Researcher: The target is the flagellar secretion chaperone FliS from Eubacteriales: MTMYATANLQDRYKQDYVSTASPIDLVIMLYDGCVKQMKLAKIHLEDGNKSNYLESMEKAEDIILELIRSLNLKIEMSNDLLDLYQFMVNELVSITFSEEIERIDPIIKMMSELRESWVAAKASLGSAYHTEDG

The starting design is a 66-residue minibinder: VNPTEAELREFARYLVALQTDLPPPPNVRRSTPESERETAEYAEEYRSGRITAAELLFLYYRAYLR

Where do they meet?

Modeller: On a mostly helical surface of FliS. The binder's first helix lies against target I24, V27 and W118 and the loop carrying L71, N72 and I75. Its third helix covers target M77, D80, E113 and L114, and a binder loop reaches target E76. None of these binders has been made or assayed, so all structures and binding effects are predictions.

Researcher: What does R13N/L18F do in the first helix?

Modeller: Computed binding goes down. Position 13 only grazes the target either way. F18 keeps leucine's backbone hydrogen bond to target N72 and its contacts with I75, M77 and S78, but binder Y14 loses I75 and M77, and binder L57 loses M77. The ring may crowd its neighbours, though the two mutations are not separated.

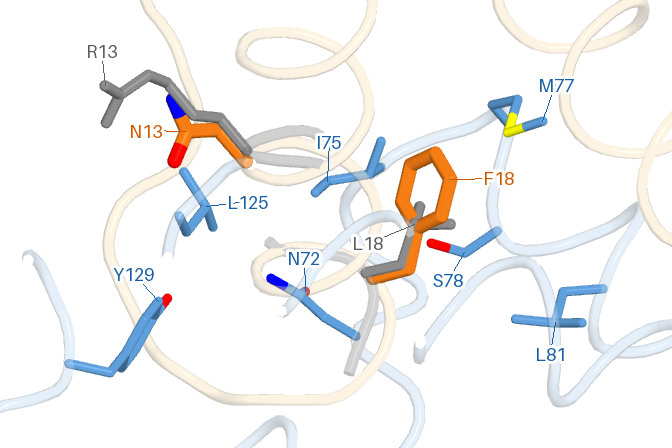
R13N/L18F, with old side chains gray and new ones orange, near target N72, I75, M77 and L125 in blue. Here and below, any dashes link polar atoms that lie close in one sampled model; only those that persist from model to model count as bonds in the text.

Researcher: And Q19E/P26I?

Modeller: It is predicted to diminish binding. Binder Q19 sits against target V27, L71 and W118, hydrogen bonding to S70, Y85 and the L67 backbone. Glutamate keeps the packing but only the Y85 bond, plausibly because it cannot donate hydrogen bonds. Loop position 26 has no lasting target contact in either form.

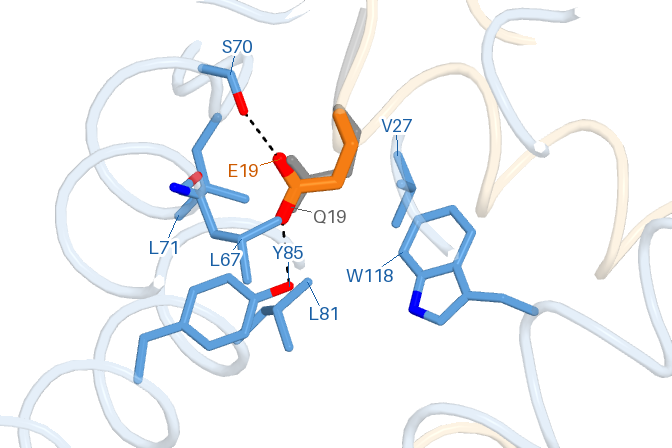
Q19E among target V27, L67, S70, Y85 and W118.

Researcher: How does L57E fare in the third helix?

Modeller: Computed binding goes down sharply. Leucine lies against target M77 and L114, whereas the mutant cannot be placed reliably. Burying a carboxylate between those hydrophobic side chains is probably too costly.

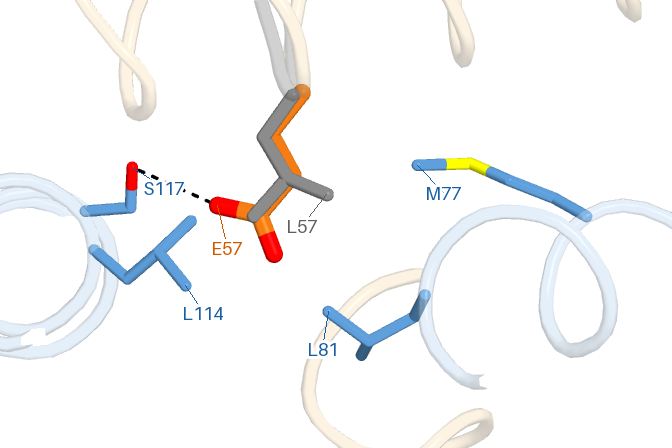
L57E beside target M77, L81 and L114.

Researcher: What about R30P, in the loop after the first helix?

Modeller: Predicted binding is essentially unchanged. The backbone hydrogen bond from R30 to target E76 gives way to a glancing contact, so that bond appears dispensable.

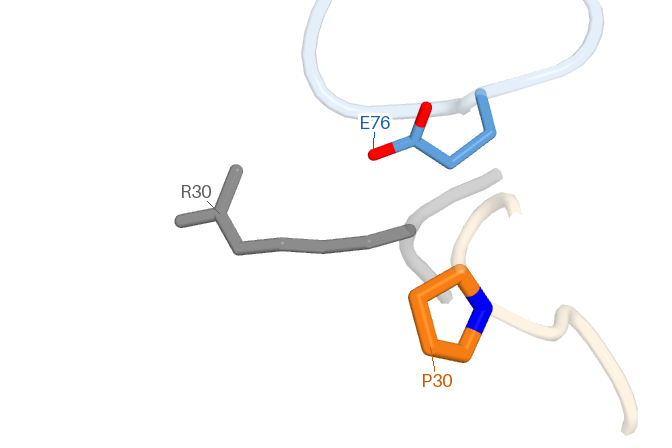
R30P next to target E76.

Researcher: What happens with L18W?

Modeller: This mutant is predicted to diminish binding. Leucine fits against target I75, M77 and S78, while tryptophan leaves the binding mode uncertain. Together with the phenylalanine mutant, this suggests limited room for aromatic rings.

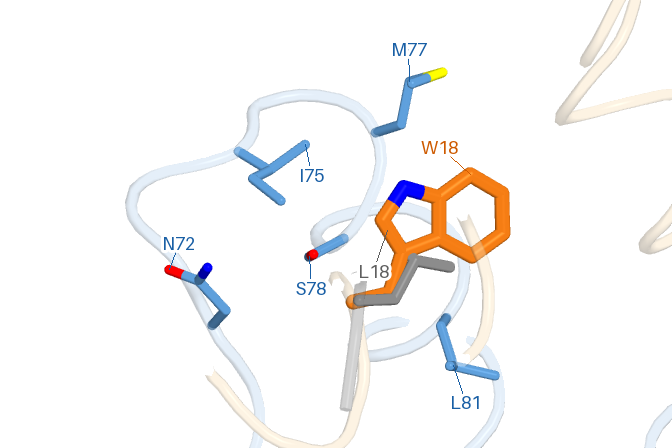
L18W near target N72, I75, M77 and S78.

Researcher: And E5L/T52V?

Modeller: Computed binding goes far down, with no trustworthy arrangement of the complex. In the incumbent, E5 in the first helix has no steady partner on FliS, and T52 touches target E113. Threonine just ahead of the third helix could cap it with its hydroxyl, which valine lacks, but either mutation might contribute.

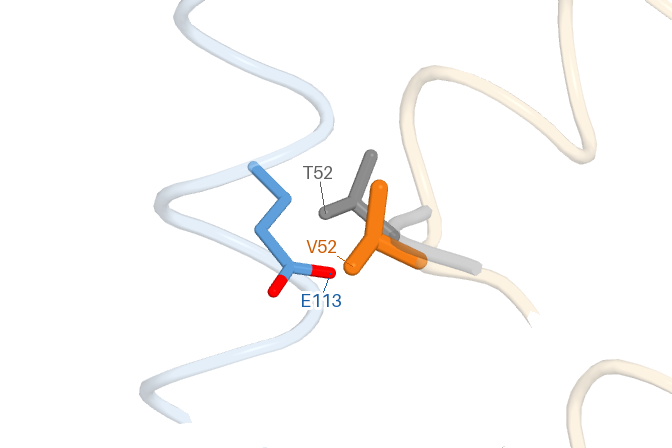
T52V beside target E113.

Researcher: How about the adjacent pair L18I/Q19Y?

Modeller: Modelled binding stays about level. I18 keeps target N72 and I75 but trades M77 and S78 for L81 and W118. Y19 loses glutamine's hydrogen bond to target S70, retains those to Y85 and the L67 backbone, and adds packing against L67 and S70. Gains and losses may cancel, and the starting design remains the incumbent.

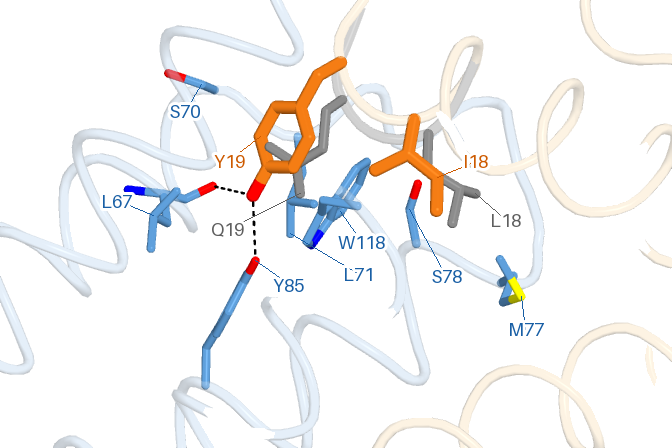
L18I/Q19Y among target L67, S70, M77, Y85 and W118.

Researcher: What does R13T do?

Modeller: It makes little difference to computed binding. Arginine only brushes target L125 and Y129, and threonine brushes L125. That tolerance points toward L18F as the likelier problem in R13N/L18F.

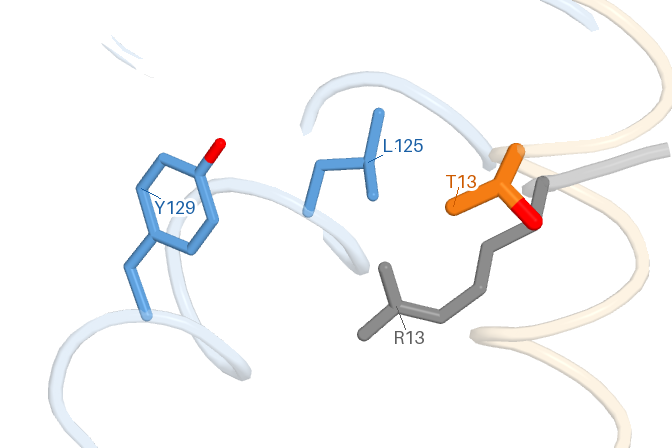
R13T near target L125 and Y129.

Researcher: And L15M, also in the first helix?

Modeller: Predicted binding holds steady. Methionine rests on target S117 and W118 just as leucine does, so a flexible hydrophobic side chain of similar size seems to serve equally well.

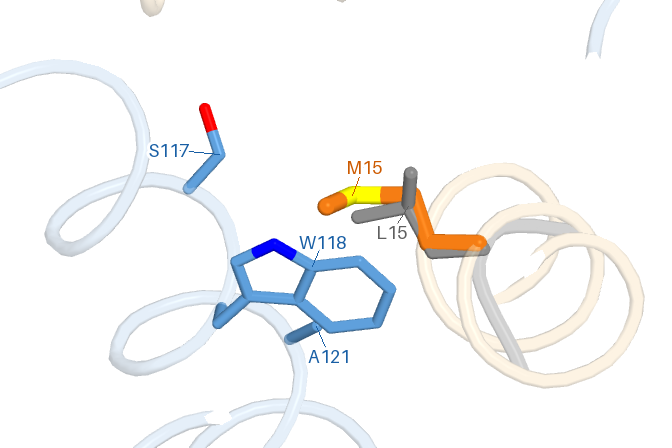
L15M against target S117, W118 and A121.

Researcher: What comes of Y61G in the third helix?

Modeller: Computed binding goes up, and this mutant becomes the incumbent. The contacts do not explain why. Tyrosine leans on target M77, which glycine hardly reaches. Binder A17 also loses its hydrogen bond to target N72, and binder Y64 its packing against target D80.

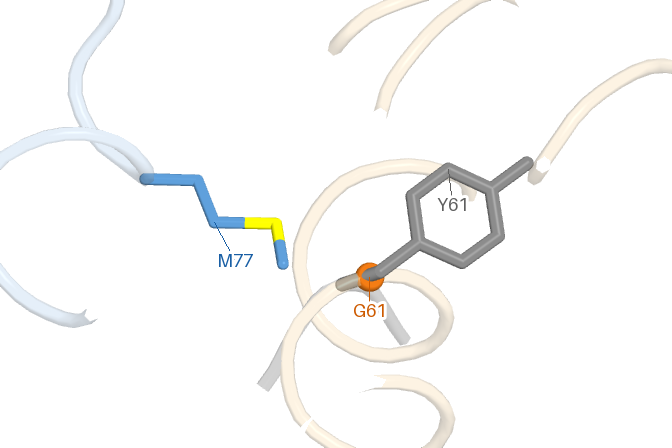
Y61G beside target M77.

Researcher: With G61 in place, what does T52R do?

Modeller: It is predicted to diminish binding greatly. Arginine keeps the contact with target E113 and adds salt bridges to E113 and E116, so the contacts alone would mislead. Both replacements at 52 remove threonine's hydroxyl, which fits the idea that capping the third helix matters more than pairing charges here.

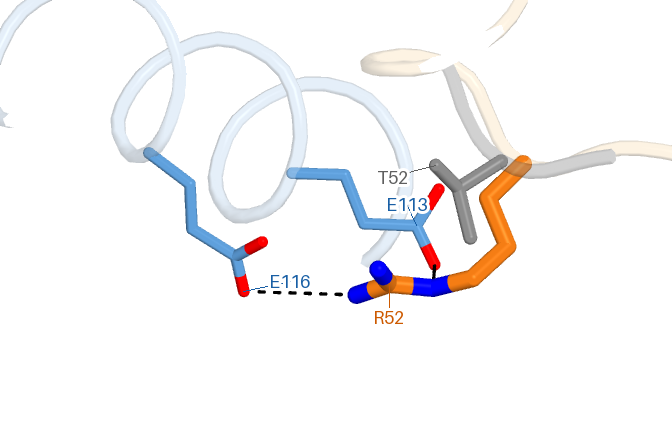
T52R with target E113 and E116.

Researcher: And next door, A53K?

Modeller: Computed binding goes down steeply. At the start of the third helix, alanine nestles against target L114 while its backbone hydrogen bonds to E113. The mutant has no dependable placement, perhaps because so close an approach cannot accommodate a long, charged side chain.

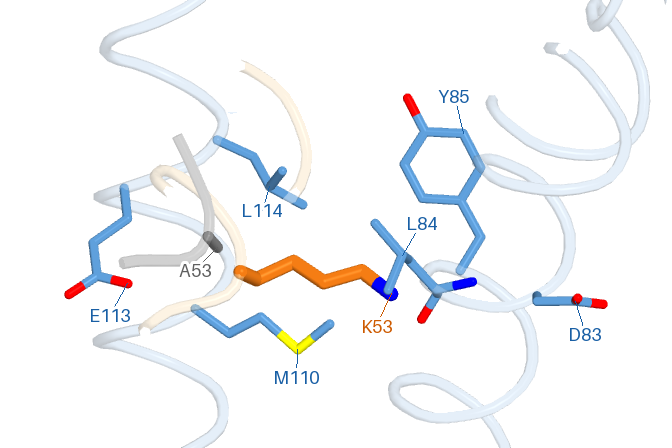
A53K, overlaid on the earlier design's pose, near target L84, M110, E113 and L114.

Researcher: How does E5Y/Y64I compare?

Modeller: The pair is predicted to diminish binding severely, and its bound position is unresolved. E5 has no stable target contact, whereas Y64 in the third helix lies against target E76 and M77 and hydrogen bonds to D80. Isoleucine lacks both ring and hydroxyl, making it the likelier cause, although it is not isolated.

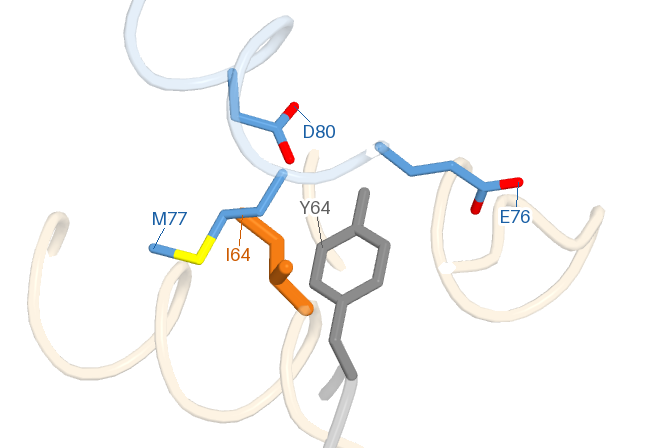
Y64I, overlaid on the earlier design's pose, beside target E76, M77 and D80.

Researcher: What about Y64R alone?

Modeller: Computed binding again goes far down. Arginine keeps target M77 and forms a salt bridge with D80, but gives up E76, and binder Q19 loses target L71. A complementary charge apparently cannot replace the broad face of tyrosine.

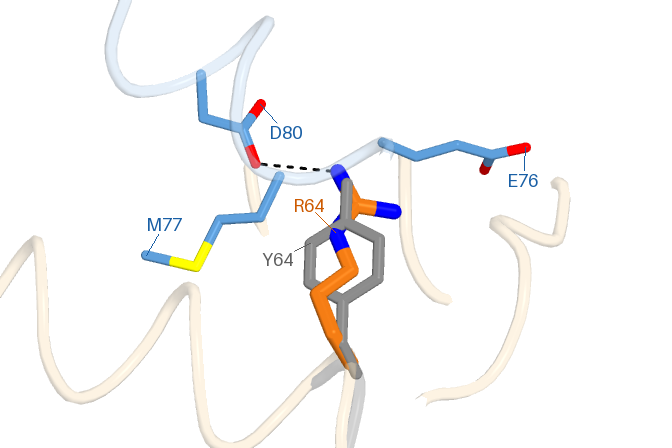
Y64R with target E76, M77 and D80.

Researcher: And T39R in the second helix?

Modeller: That is predicted to boost binding, so R39 joins G61 in the incumbent. Threonine makes no sustained contact, while arginine reaches target D80, packing against it and forming a salt bridge. This seems to outweigh losses elsewhere: a hydrogen bond from binder S31 to target E76, and contacts from binder L56 and Y60 to target L84 and M77, respectively. Unlike Y64R, it pairs with D80 without sacrificing an interface side chain.

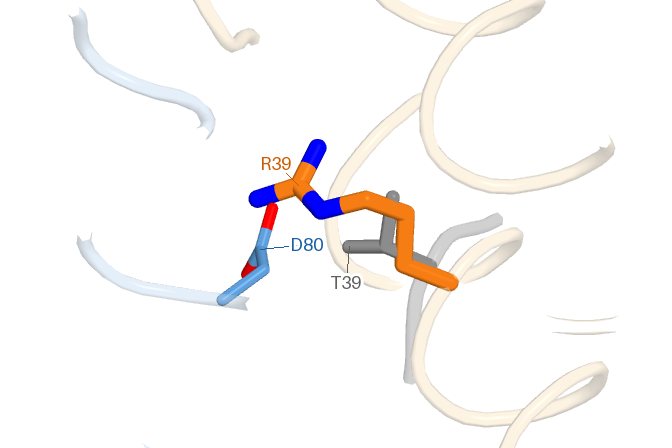
T39R next to target D80.

Researcher: What does R9E/Q19Y do on that background?

Modeller: Computed binding hardly moves, and neither mutation is kept. In the first helix, R9 touches target A128 and makes a backbone hydrogen bond to S124, whereas E9 only skims S124 and L125. Y19 again exchanges the bond to target S70 for packing against L67 and S70. The two mutations may offset each other.

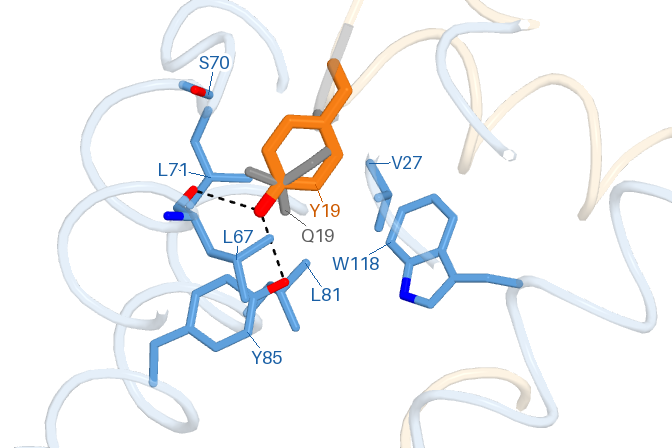
Q19Y among target V27, L67, S70, Y85 and W118.

Researcher: And Y14L/Q19Y?

Modeller: Computed binding goes up, and both enter the incumbent. L14, in the first helix, keeps target M77 but releases I75. Y19 packs more broadly than glutamine, as before. Binder A17 now touches target I75, and the backbones of binder A17 and T20 hydrogen bond to target N72. The smaller residue at 14 may help the helix settle against that loop, but the credit belongs to the pair.

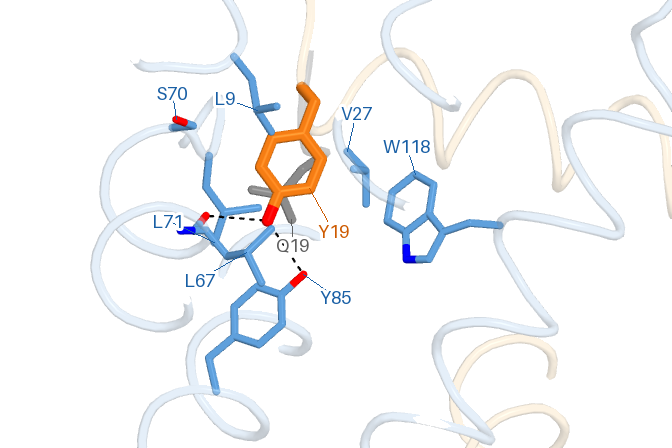
Q19Y surrounded by target L9, V27, L67, L71, Y85 and W118.

Researcher: What is the effect of R30H/A53V?

Modeller: Expected binding is about the same, so the incumbent stands. H30 hydrogen bonds to target E76, which arginine now only grazes. V53 keeps alanine's contacts and adds packing against target L84 and E113, but binder L56 and Y60 both lose L84. The packing looks redistributed, with no net benefit.

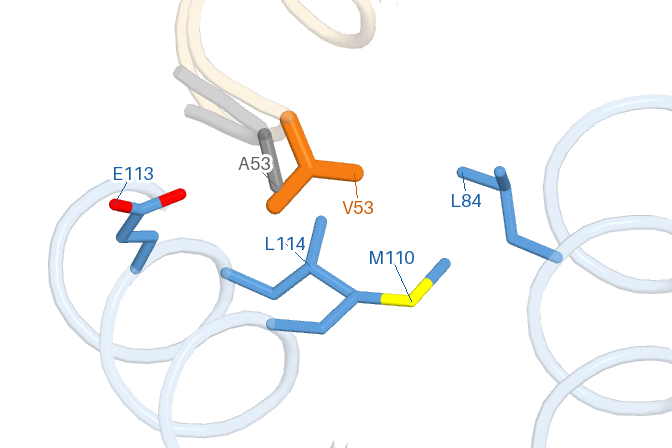
A53V among target L84, M110, E113 and L114.

Researcher: How about L14V/L15F?

Modeller: It is predicted to diminish binding markedly. L14 touches target M77, L15 touches target S117 and W118, and the mutant has no convincing docked arrangement. Valine is shorter and less suited to helices, and phenylalanine may be too bulky where methionine fits. Either could be responsible.

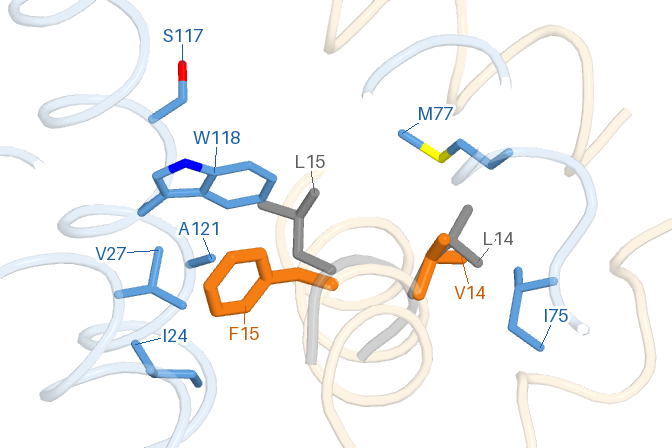
L14V/L15F near target I75, M77, S117 and W118.

Researcher: Which design comes out best overall?

Modeller: The one carrying Y14L/Q19Y/T39R/Y61G, with a confidently modelled interface and computed binding far above the start: VNPTEAELREFARLLVALYTDLPPPPNVRRSTPESERERAEYAEEYRSGRITAAELLFLYGRAYLR

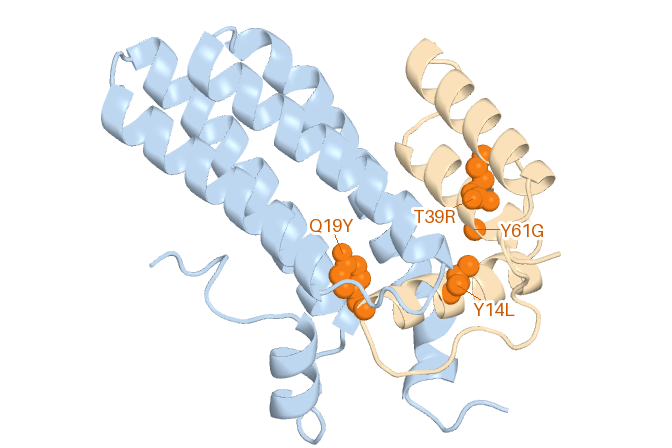
The final complex, with FliS pale blue, the binder pale orange and side chains that differ from the start as orange spheres.

Researcher: So what does FliS want from a binder?

Modeller: The predictions favor closely fitted hydrophobic side chains supported by hydrogen bonds. On the binder's first helix, that means leucine-sized residues at 14 and 18 around target M77, and leucine or methionine at 15 against target W118. Position 19 suits a side chain that both packs and donates a hydrogen bond to the target L67 backbone: glutamine serves, and tyrosine does best when paired with L14.

Further along the binder, they favor threonine at 52, a small residue at 53, leucine at 57 against target M77 and L114, glycine over tyrosine at 61, and tyrosine at 64. Arginine at 39 supplies a charged partner for target D80.

They disfavor aromatic rings at binder position 18, charge at 53 or 57 and probably at 19, and giving up T52 or Y64 for a salt bridge.